# Shaping a minibinder against the exposed strand of YbeY

An exposed protein strand poses a mixed chemical problem: its backbone needs hydrogen-bond partners, while the side chains around it call for both nonpolar cover and compatible charges. The target here was the endoribonuclease YbeY from Leptolinea, where such a strand lies among helices and acidic loops. All structures and outcomes below were predicted by computation, and none was measured in an assay.

Target sequence: MTLSCIRHIAKSSLSTTQTDGDVSIIFTNNTEIHNLNRDFRDVDAPTDVLSFPSDEVDPDSGVRYLGDIVISVEKAATQAKIAGKPLFDEISMLIVHGCLHLAGFDHSSDEQRDEMKKLQESILANLGIKNYSWPEEI

Starting 85-residue binder: MSDERIRIEPDDEDLEEVPLDLAGLLDEDDYARVWRSSDGDLFAEIYLDGEPVGILFDPADADDLERSLERARRFIERFRRAARQ

Co-folded model of the target and the binder:
Amino acid sequence: MTLSCIRHIAKSSLSTTQTDGDVSIIFTNNTEIHNLNRDFRDVDAPTDVLSFPSDEVDPDSGVRYLGDIVISVEKAATQAKIAGKPLFDEISMLIVHGCLHLAGFDHSSDEQRDEMKKLQESILANLGIKNYSWPEEI
Amino acid sequence: MSDERIRIEPDDEDLEEVPLDLAGLLDEDDYARVWRSSDGDLFAEIYLDGEPVGILFDPADADDLERSLERARRFIERFRRAARQ
């Protein structure tokens, strides 16, 4: 997966949600995301994606920093194998999901979950990505 | 253990490592290496205990070294703190 692909996926997600701001994306492993999940979420297990929202605004440009997206490539590889889909598609889905979280989307209710799922499917379809599954939520 | 890895990589092979003053940011074992592609994209390789643990990329800001370093430092501190729990 190239940086150009990652940029395109992230920009498509934020553009589709009419969200103005920047994100950082970190691709890591199960050990590190497990430690983060435990320390920041009190969940003693690895996960596929974590989002860390931010309130920062660049004082010079006025651009919001929406926050950080942390993805375990190891967890994504395991999930892609189980689902019988390309790792590229799984990571793309996790990028979209993380961007939607930072854009303020939530799945606390069945209605919010349906809205977020449909929006994620629409973004992925426009990117030419198929056969995705709903990511794990911890 | 190693073969299912997708590489997060620039669009071309021509990379330039950005020289950093690590003494002010990080220590000997917990650091970042920042790379610039020919397209002007920056990305950081993150190391903990001398081992590569991840890649950081800011999709919106392709050539803002100061912001890239600040974000890399923050993630190293976050990883380091979490590991010490």

Each trial made several changes to the working design, the best binder so far, and was compared with it. Changes always refer to the binder, and YbeY residues are labelled as the target's.

## The binder's helix and flanking loops

Trial 1 made E4Q+R67G+A82M. Loop residue Glu4 only grazed the target. In the helix, Arg67 formed salt bridges with target Asp22 and Asp58, and Ala82 lay against target Asn35, Leu36 and Asp39. The variant ranked far worse, with no reliable binding geometry. Lost charge pairing or crowding by methionine could have been responsible.

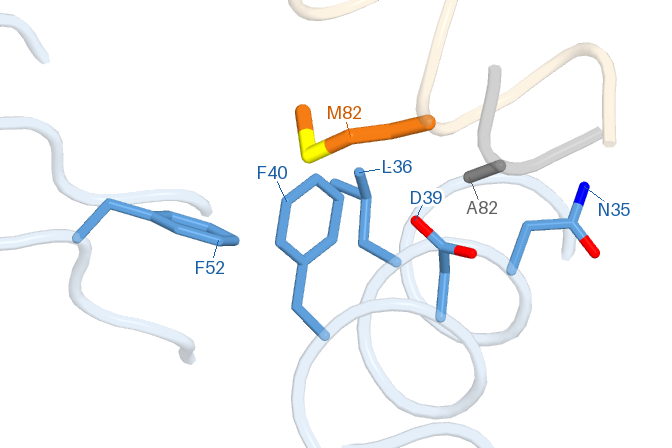
A82M overlaid on the earlier pose near target Leu36 and Asp39, with the old side chain gray, the new one orange and target residues blue. Dashes in these pictures mark polar contacts in a single prediction; the text follows the consensus of the predictions, so the two can differ.

In trial 2, I8K+E9K+R78S, Ile8 had touched target Ile6 and Phe27, and Glu9 had made backbone bonds to target Met1 and Leu3. Arg78 had covered target Leu36, Phe40 and Phe52 and paired with target Asp68. The modelled interaction got weaker. Neither lysine held a contact, and serine seemed too short to supply arginine's packing.

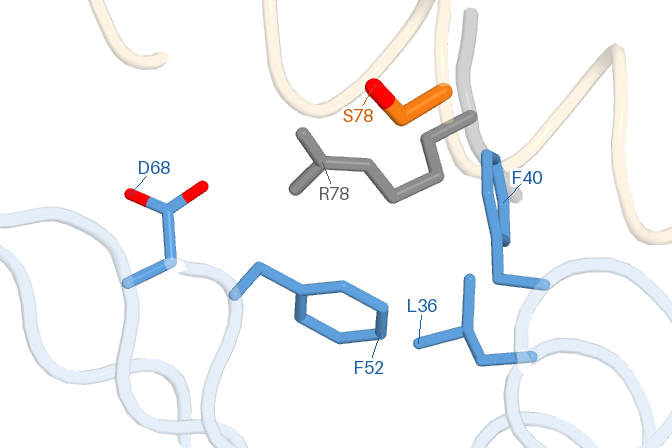
R78S beside target Leu36, Phe40, Phe52 and Asp68.

Trial 3 combined P59W+A60K+Q85R. Pro59 sat against target Arg7, Ala10, Val23 and Ile25, Ala60 met target Asp22, and terminal Gln85 made little contact. This design ranked far worse. The contacts did not explain why: tryptophan and lysine kept the old packing partners and Arg85 gained a salt bridge to target Asp39, although position 59's backbone bond to target Arg7 disappeared.

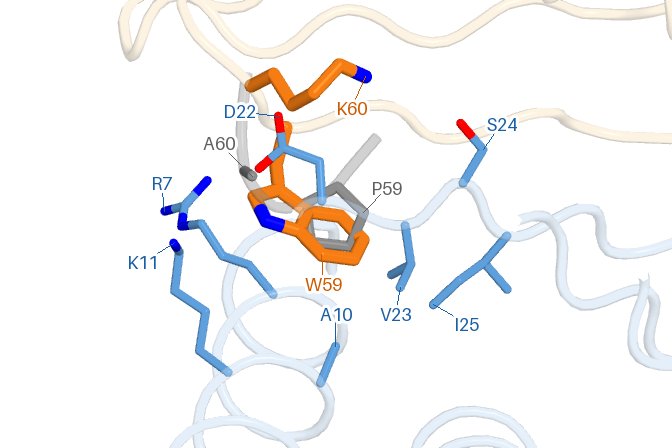
P59W and A60K near target Arg7, Asp22, Val23 and Ile25.

Trial 4, D41F+F43R+A82Q, altered Asp41, which paired with target Arg7, Phe43, which rested on target Leu3, and Ala82 again. A large reduction in affinity was predicted, and the complex could not be placed with confidence. The two strand changes plausibly mismatched their partners, offering a ring to a charge and a charge to a hydrocarbon.

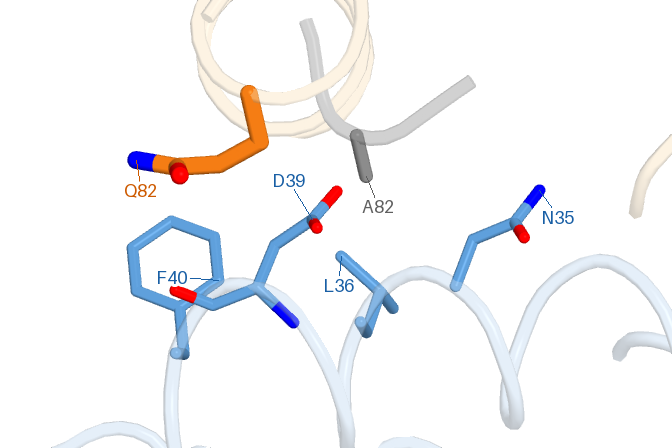
A82Q with target Asn35, Leu36, Asp39 and Phe40.

## Along the paired strands

Trial 5 introduced E4Q+L56M+Q85E. Leu56, in the binder's third strand, packed against target Ile26, while the other two positions were peripheral. The result ranked worse. Methionine still reached that isoleucine, but binder Arg67 lost target Asp22 and nearby packing thinned, suggesting a subtle shift in fit.

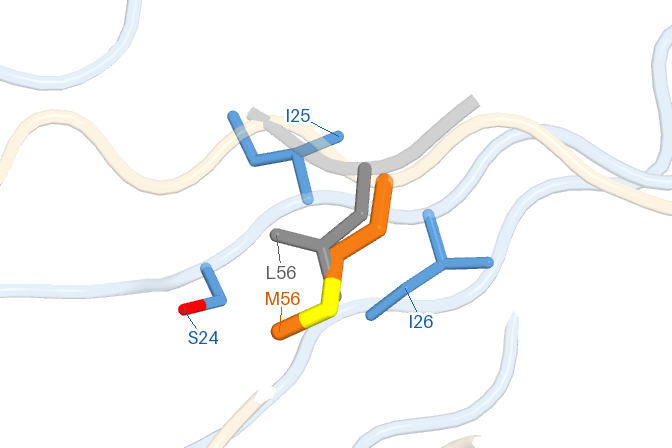
L56M alongside target Ser24, Ile25 and Ile26.

Trial 6 applied E4Y+F57M+F75Y. Besides peripheral Glu4, it replaced Phe57, which contacted target Leu3, Ile6 and Arg7 and backbone-bonded to target Ile25, and Phe75, which covered target Ile26 and Val70. The modelled interaction became much weaker, leaving no dependable pose. Disturbing the packing on both faces of the strand may have been too much.

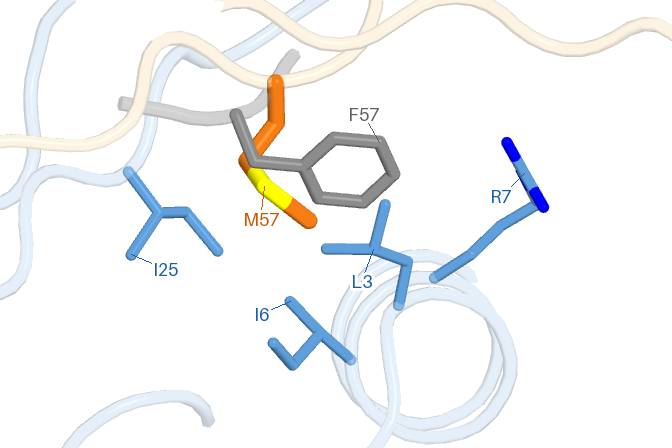
F57M superimposed on the earlier pose near target Leu3, Ile6, Arg7 and Ile25.

Trial 7, F57Q+F75R+A82S, put polar residues at the same two phenylalanine sites and at Ala82, beside target Leu36. It ranked far worse and yielded no trustworthy complex. Losing so much nonpolar surface at once was a possible cause.

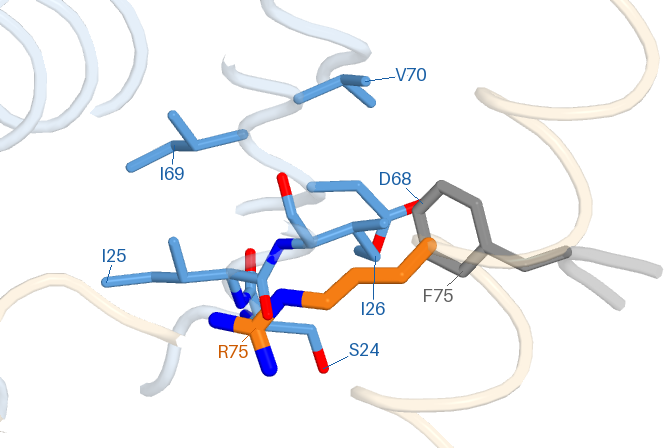
F75R placed on the earlier pose near target Ile26, Asp68 and Val70.

In trial 8, E4W+P10I+L48W, the old residues had only brushed the target: Glu4 near its Ala77, Pro10 near its Leu3 and Leu48 near its Glu32. Affinity was expected to fall sharply, and the pose became uncertain. Those light contacts offered no explanation, though added bulk might have disturbed the binder's shape.

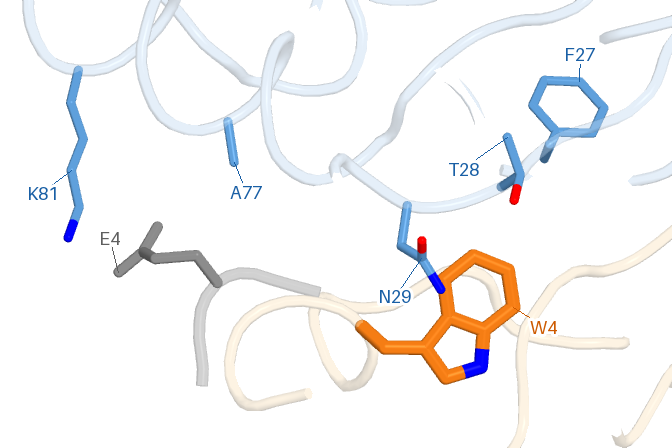
E4W overlaid on the earlier pose near target Phe27, Ala77 and Lys81.

Trial 9 tested L48R+F57L+P59Y, revisiting Leu48 near target Glu32 and the two residues packed around target Arg7 and Ile25. The ranking was essentially unchanged, so the starting binder remained the working design. Arg48 paired with target Glu32, Leu57 kept the backbone bond and reached target Phe27, and Tyr59 backbone-bonded to target Val23. Different side chains could evidently serve here, at least in combination.

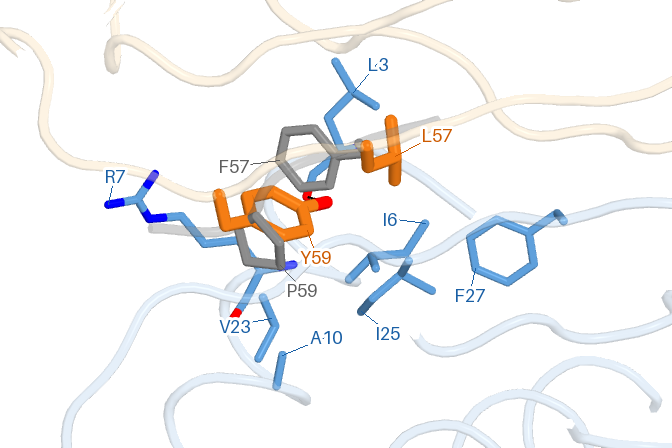
P59Y and F57L among target Leu3, Arg7, Val23, Ile25 and Phe27.

Trial 10 made G54Q+D58L+F75Q. Gly54 had skimmed target Phe27 and Thr28, Asp58 had hydrogen-bonded to target Ser24, and Phe75 had covered target Ile26 and Val70. The variant ranked better and became the working design. Gln54 took over the backbone bond to target Phe27 from binder Ile55, suggesting that the strand pairing had slid by one residue. Leu58 packed on target Arg7 and Val23 and bonded to the valine's backbone, while Gln75 hydrogen-bonded to target Asp68. Leucine probably suited this partly nonpolar niche, but no single change could be credited.

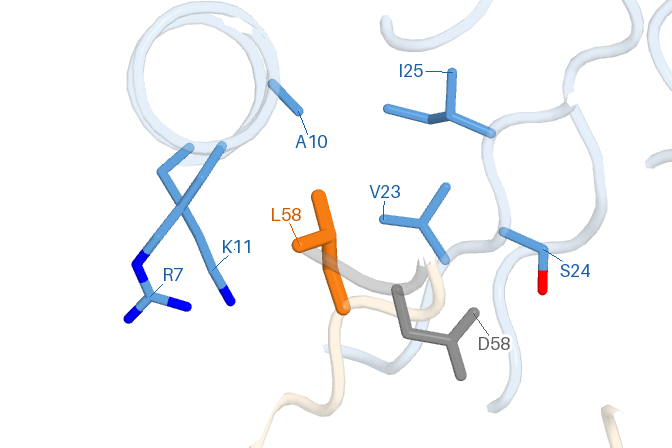
D58L near target Arg7, Val23, Ser24 and Ile25.

Trial 11 was F43R+L48K+A82N. Phe43 still rested on target Leu3, while Leu48 and Ala82 lay loosely by target Glu32 and Leu36, respectively. The modelled interaction weakened. Arg43 found no stable partner and the other replacements added little, consistent with target Leu3 preferring a nonpolar neighbour.

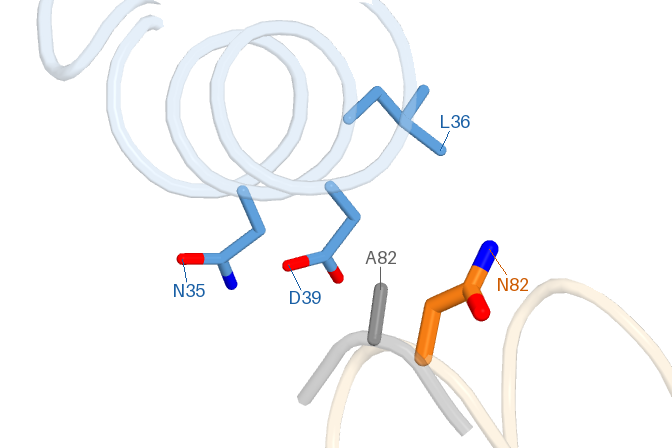
A82N near target Asn35, Leu36 and Asp39.

Trial 12 brought I6Y+F57S+L58K. Binder Ile6 touched target Met1, Leu87 and Phe88, Phe57 now lay on target Ser24, and Leu58 met target Arg7 and Val23. This combination ranked far worse. Tyr6 made scant contact, and Ser57 hydrogen-bonded to target Ser24. Lys58 kept the backbone bond but brought positive charge beside target Arg7, a likely source of repulsion.

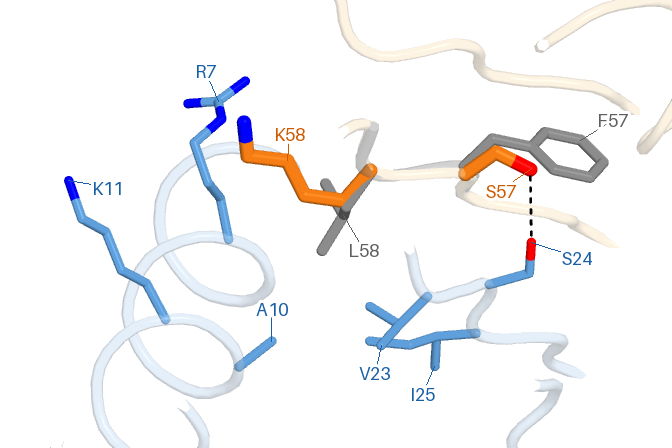
L58K and F57S near target Arg7, Val23 and Ser24.

## Around the rim of the site

In trial 13, E9D+E51Q+A83L, Glu9 had backbone-bonded to target Met1 and Leu3, while Glu51 and Ala83 had hardly reached target Asn29 and Glu32, respectively. The changes were expected to enhance affinity and were carried forward. Asp9 lost its contacts, but Gln51 hydrogen-bonded to target Asn29 and Leu83 packed on target Glu32. Removing a charge and adding packing near this acidic helix may have outweighed the loss.

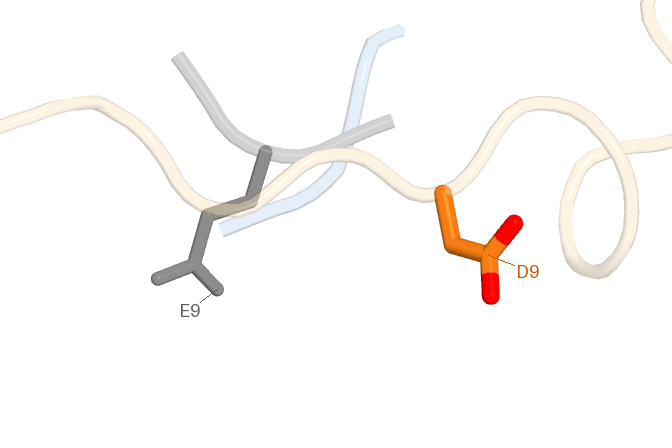
E9D, with the old binder laid onto the new pose and no target residue close enough to draw.

Trial 14 combined F57T+A60R+R67Q. Phe57 lay on target Ser24, Ala60 met target Gly21 and Asp22, and Arg67 paired with that aspartate and touched target Val63. The modelled interaction was much weaker. Arg60 gained a salt bridge to target Asp20, which apparently could not compensate for Gln67 disengaging and Thr57 making only slight contact.

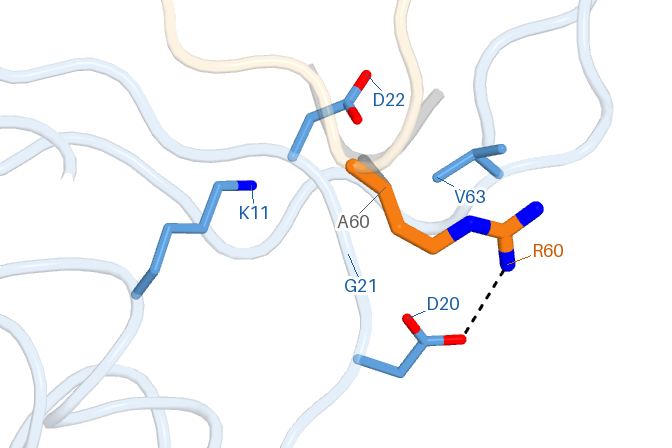
A60R beside target Asp20, Gly21, Asp22 and Val63.

Trial 15 introduced R5Y+I46A+P59A. Arg5 grazed target Val73, Ile46 had no lasting target contact, and Pro59 used its backbone to bond to target Lys11. The design ranked better, and all three changes were kept. Ala59 preserved that bond, while Tyr5 and Ala46 did not engage the target. Binder Gln51 and Leu58 gained packing, so the benefit may have been indirect, but its cause remained unclear.

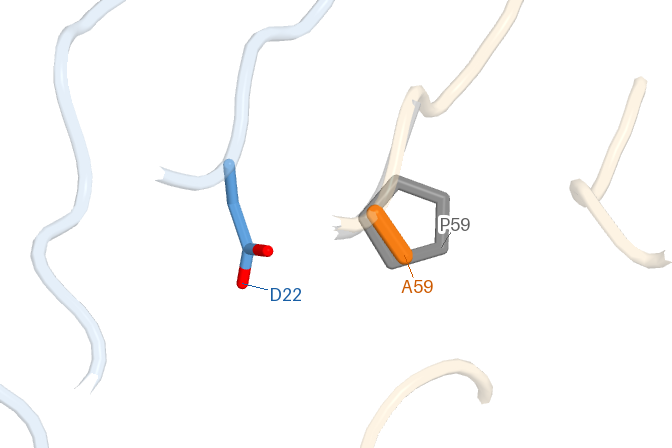
P59A near target Asp22.

## The amino-terminal patch and acidic loops

Trial 16 applied F43M+I55F+R71H. Phe43 covered target Leu3, Ile55 met target Ile26, and Arg71 bridged target Asp22 and Glu56 while lying on target Tyr65. It ranked worse. Phe55 retained its partner, but Met43 loosened its contact. His71 kept only the tyrosine, as might be expected of a shorter, mostly neutral side chain.

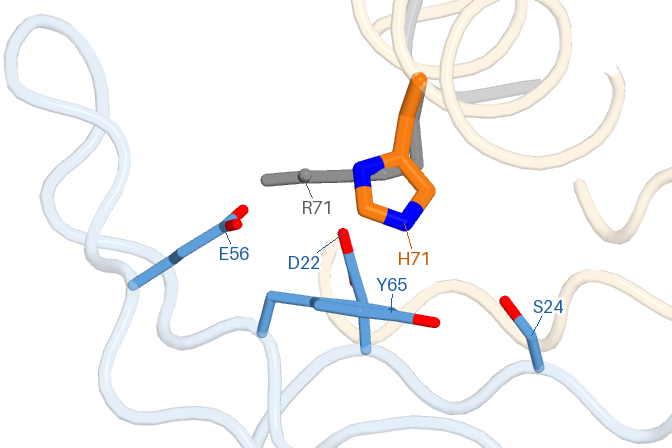
R71H among target Asp22, Ser24, Glu56 and Tyr65.

In trial 17, I6Y+Q51N+I55A, binder Ile6 had packed on target Val73 and Ile55 on target Ile26. Gln51 had bonded to target Asn29 and leaned on target Thr31 and Glu32. The changes were expected to reduce affinity. Each position kept a partner, but Asn51 held only the hydrogen bond, and Ala55 presumably buried less surface.

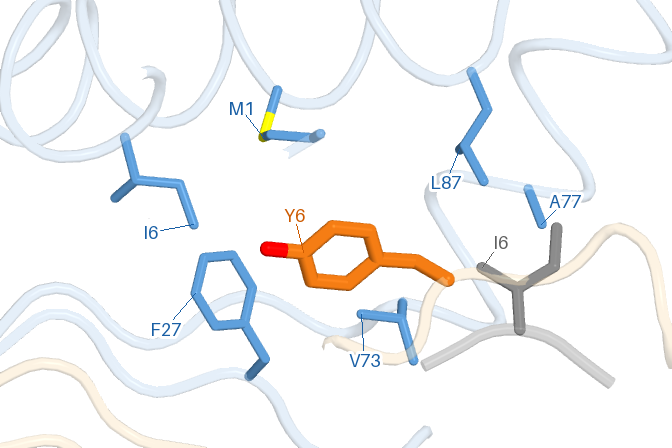
I6Y near target Phe27, Val73 and Ala77.

Trial 18 made I6V+I8N+Q54F, where binder Ile6 touched target Val73, Ile8 packed on target Phe27, and Gln54 bonded to that phenylalanine's backbone. The modelled interaction got weaker. Phe54 kept the bond and added packing, Val6 moved to target Ile6 and Phe27, and Asn8 moved to target Leu3. Binder Pro10 and Asp11 lost their contacts, so rearrangement of the loop may have been costly.

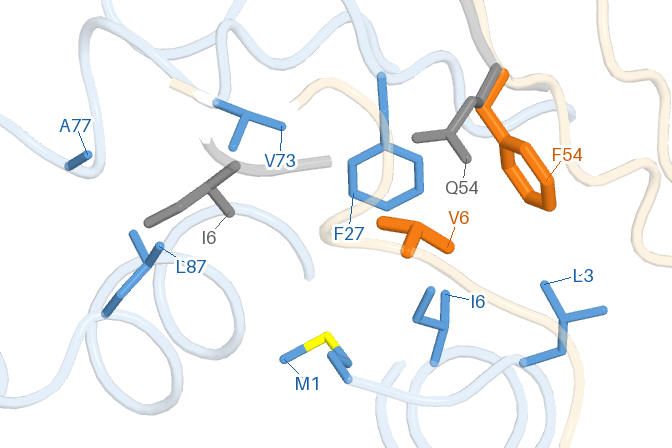
Q54F and I6V among target Leu3, Ile6, Phe27 and Val73.

Trial 19 tested D39F+Q51I+R71K. Binder Asp39 bonded to target Ser4 and touched target Arg7, Gln51 bonded to target Asn29, and Arg71 engaged target Asp22, Glu56 and Tyr65. The variant ranked worse. Both hydrogen bonds vanished, and Lys71 paired with target Asp22 and Asp58 but left the tyrosine. Keeping the positive charge apparently did not offset these losses.

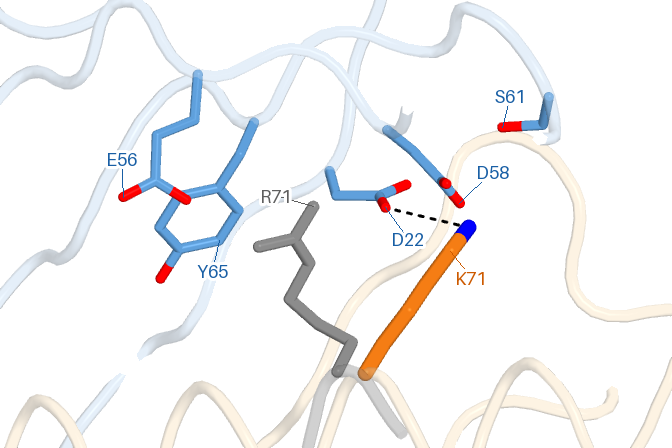
R71K near target Asp22, Glu56, Asp58 and Tyr65.

## What the site asks of a binder

The best design came from trial 15 and carried R5Y+E9D+I46A+E51Q+G54Q+D58L+P59A+F75Q+A83L. It ranked far better than the start, with a confidently predicted interface.

Final sequence: MSDEYIRIDPDDEDLEEVPLDLAGLLDEDDYARVWRSSDGDLFAEAYLDGQPVQILFLAADADDLERSLERARRQIERFRRALRQ

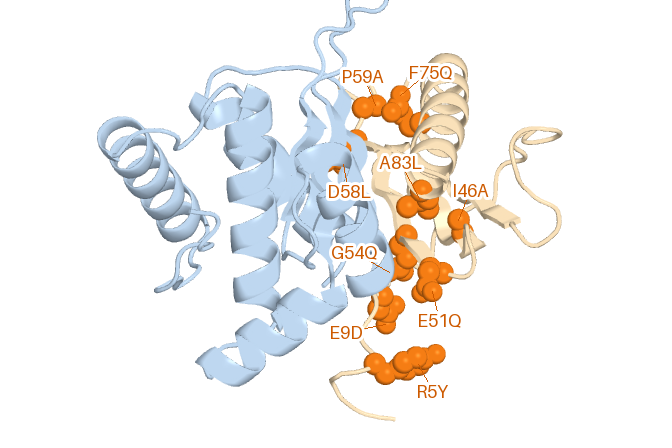
The final complex, with the target pale blue, the binder pale orange and changed side chains as orange spheres.

Because changes came in groups, preferences at single positions remain inferences. The predictions favored backbone pairing from binder positions 54, 56 and 58 to target Phe27, Ile25 and Val23, supported by nonpolar side chains at 55, 56 and 58. They also favored hydrophobic cover from binder Ile8 and Phe43 on target Phe27 and Leu3, and from Phe79 and Leu83 on target Leu36.

Around this core, the preferred design placed arginines at 67, 71 and 78 against target Asp22 and Glu56, aspartates at 39 and 41 near target Arg7, and glutamines at 51 and 75 to hydrogen-bond with target Asn29 and Tyr65. The predictions argued against positive charge at 43 or 58, small polar residues at 57, shortening Gln51, and replacing the helix arginines, even when the same variant gained a salt bridge elsewhere.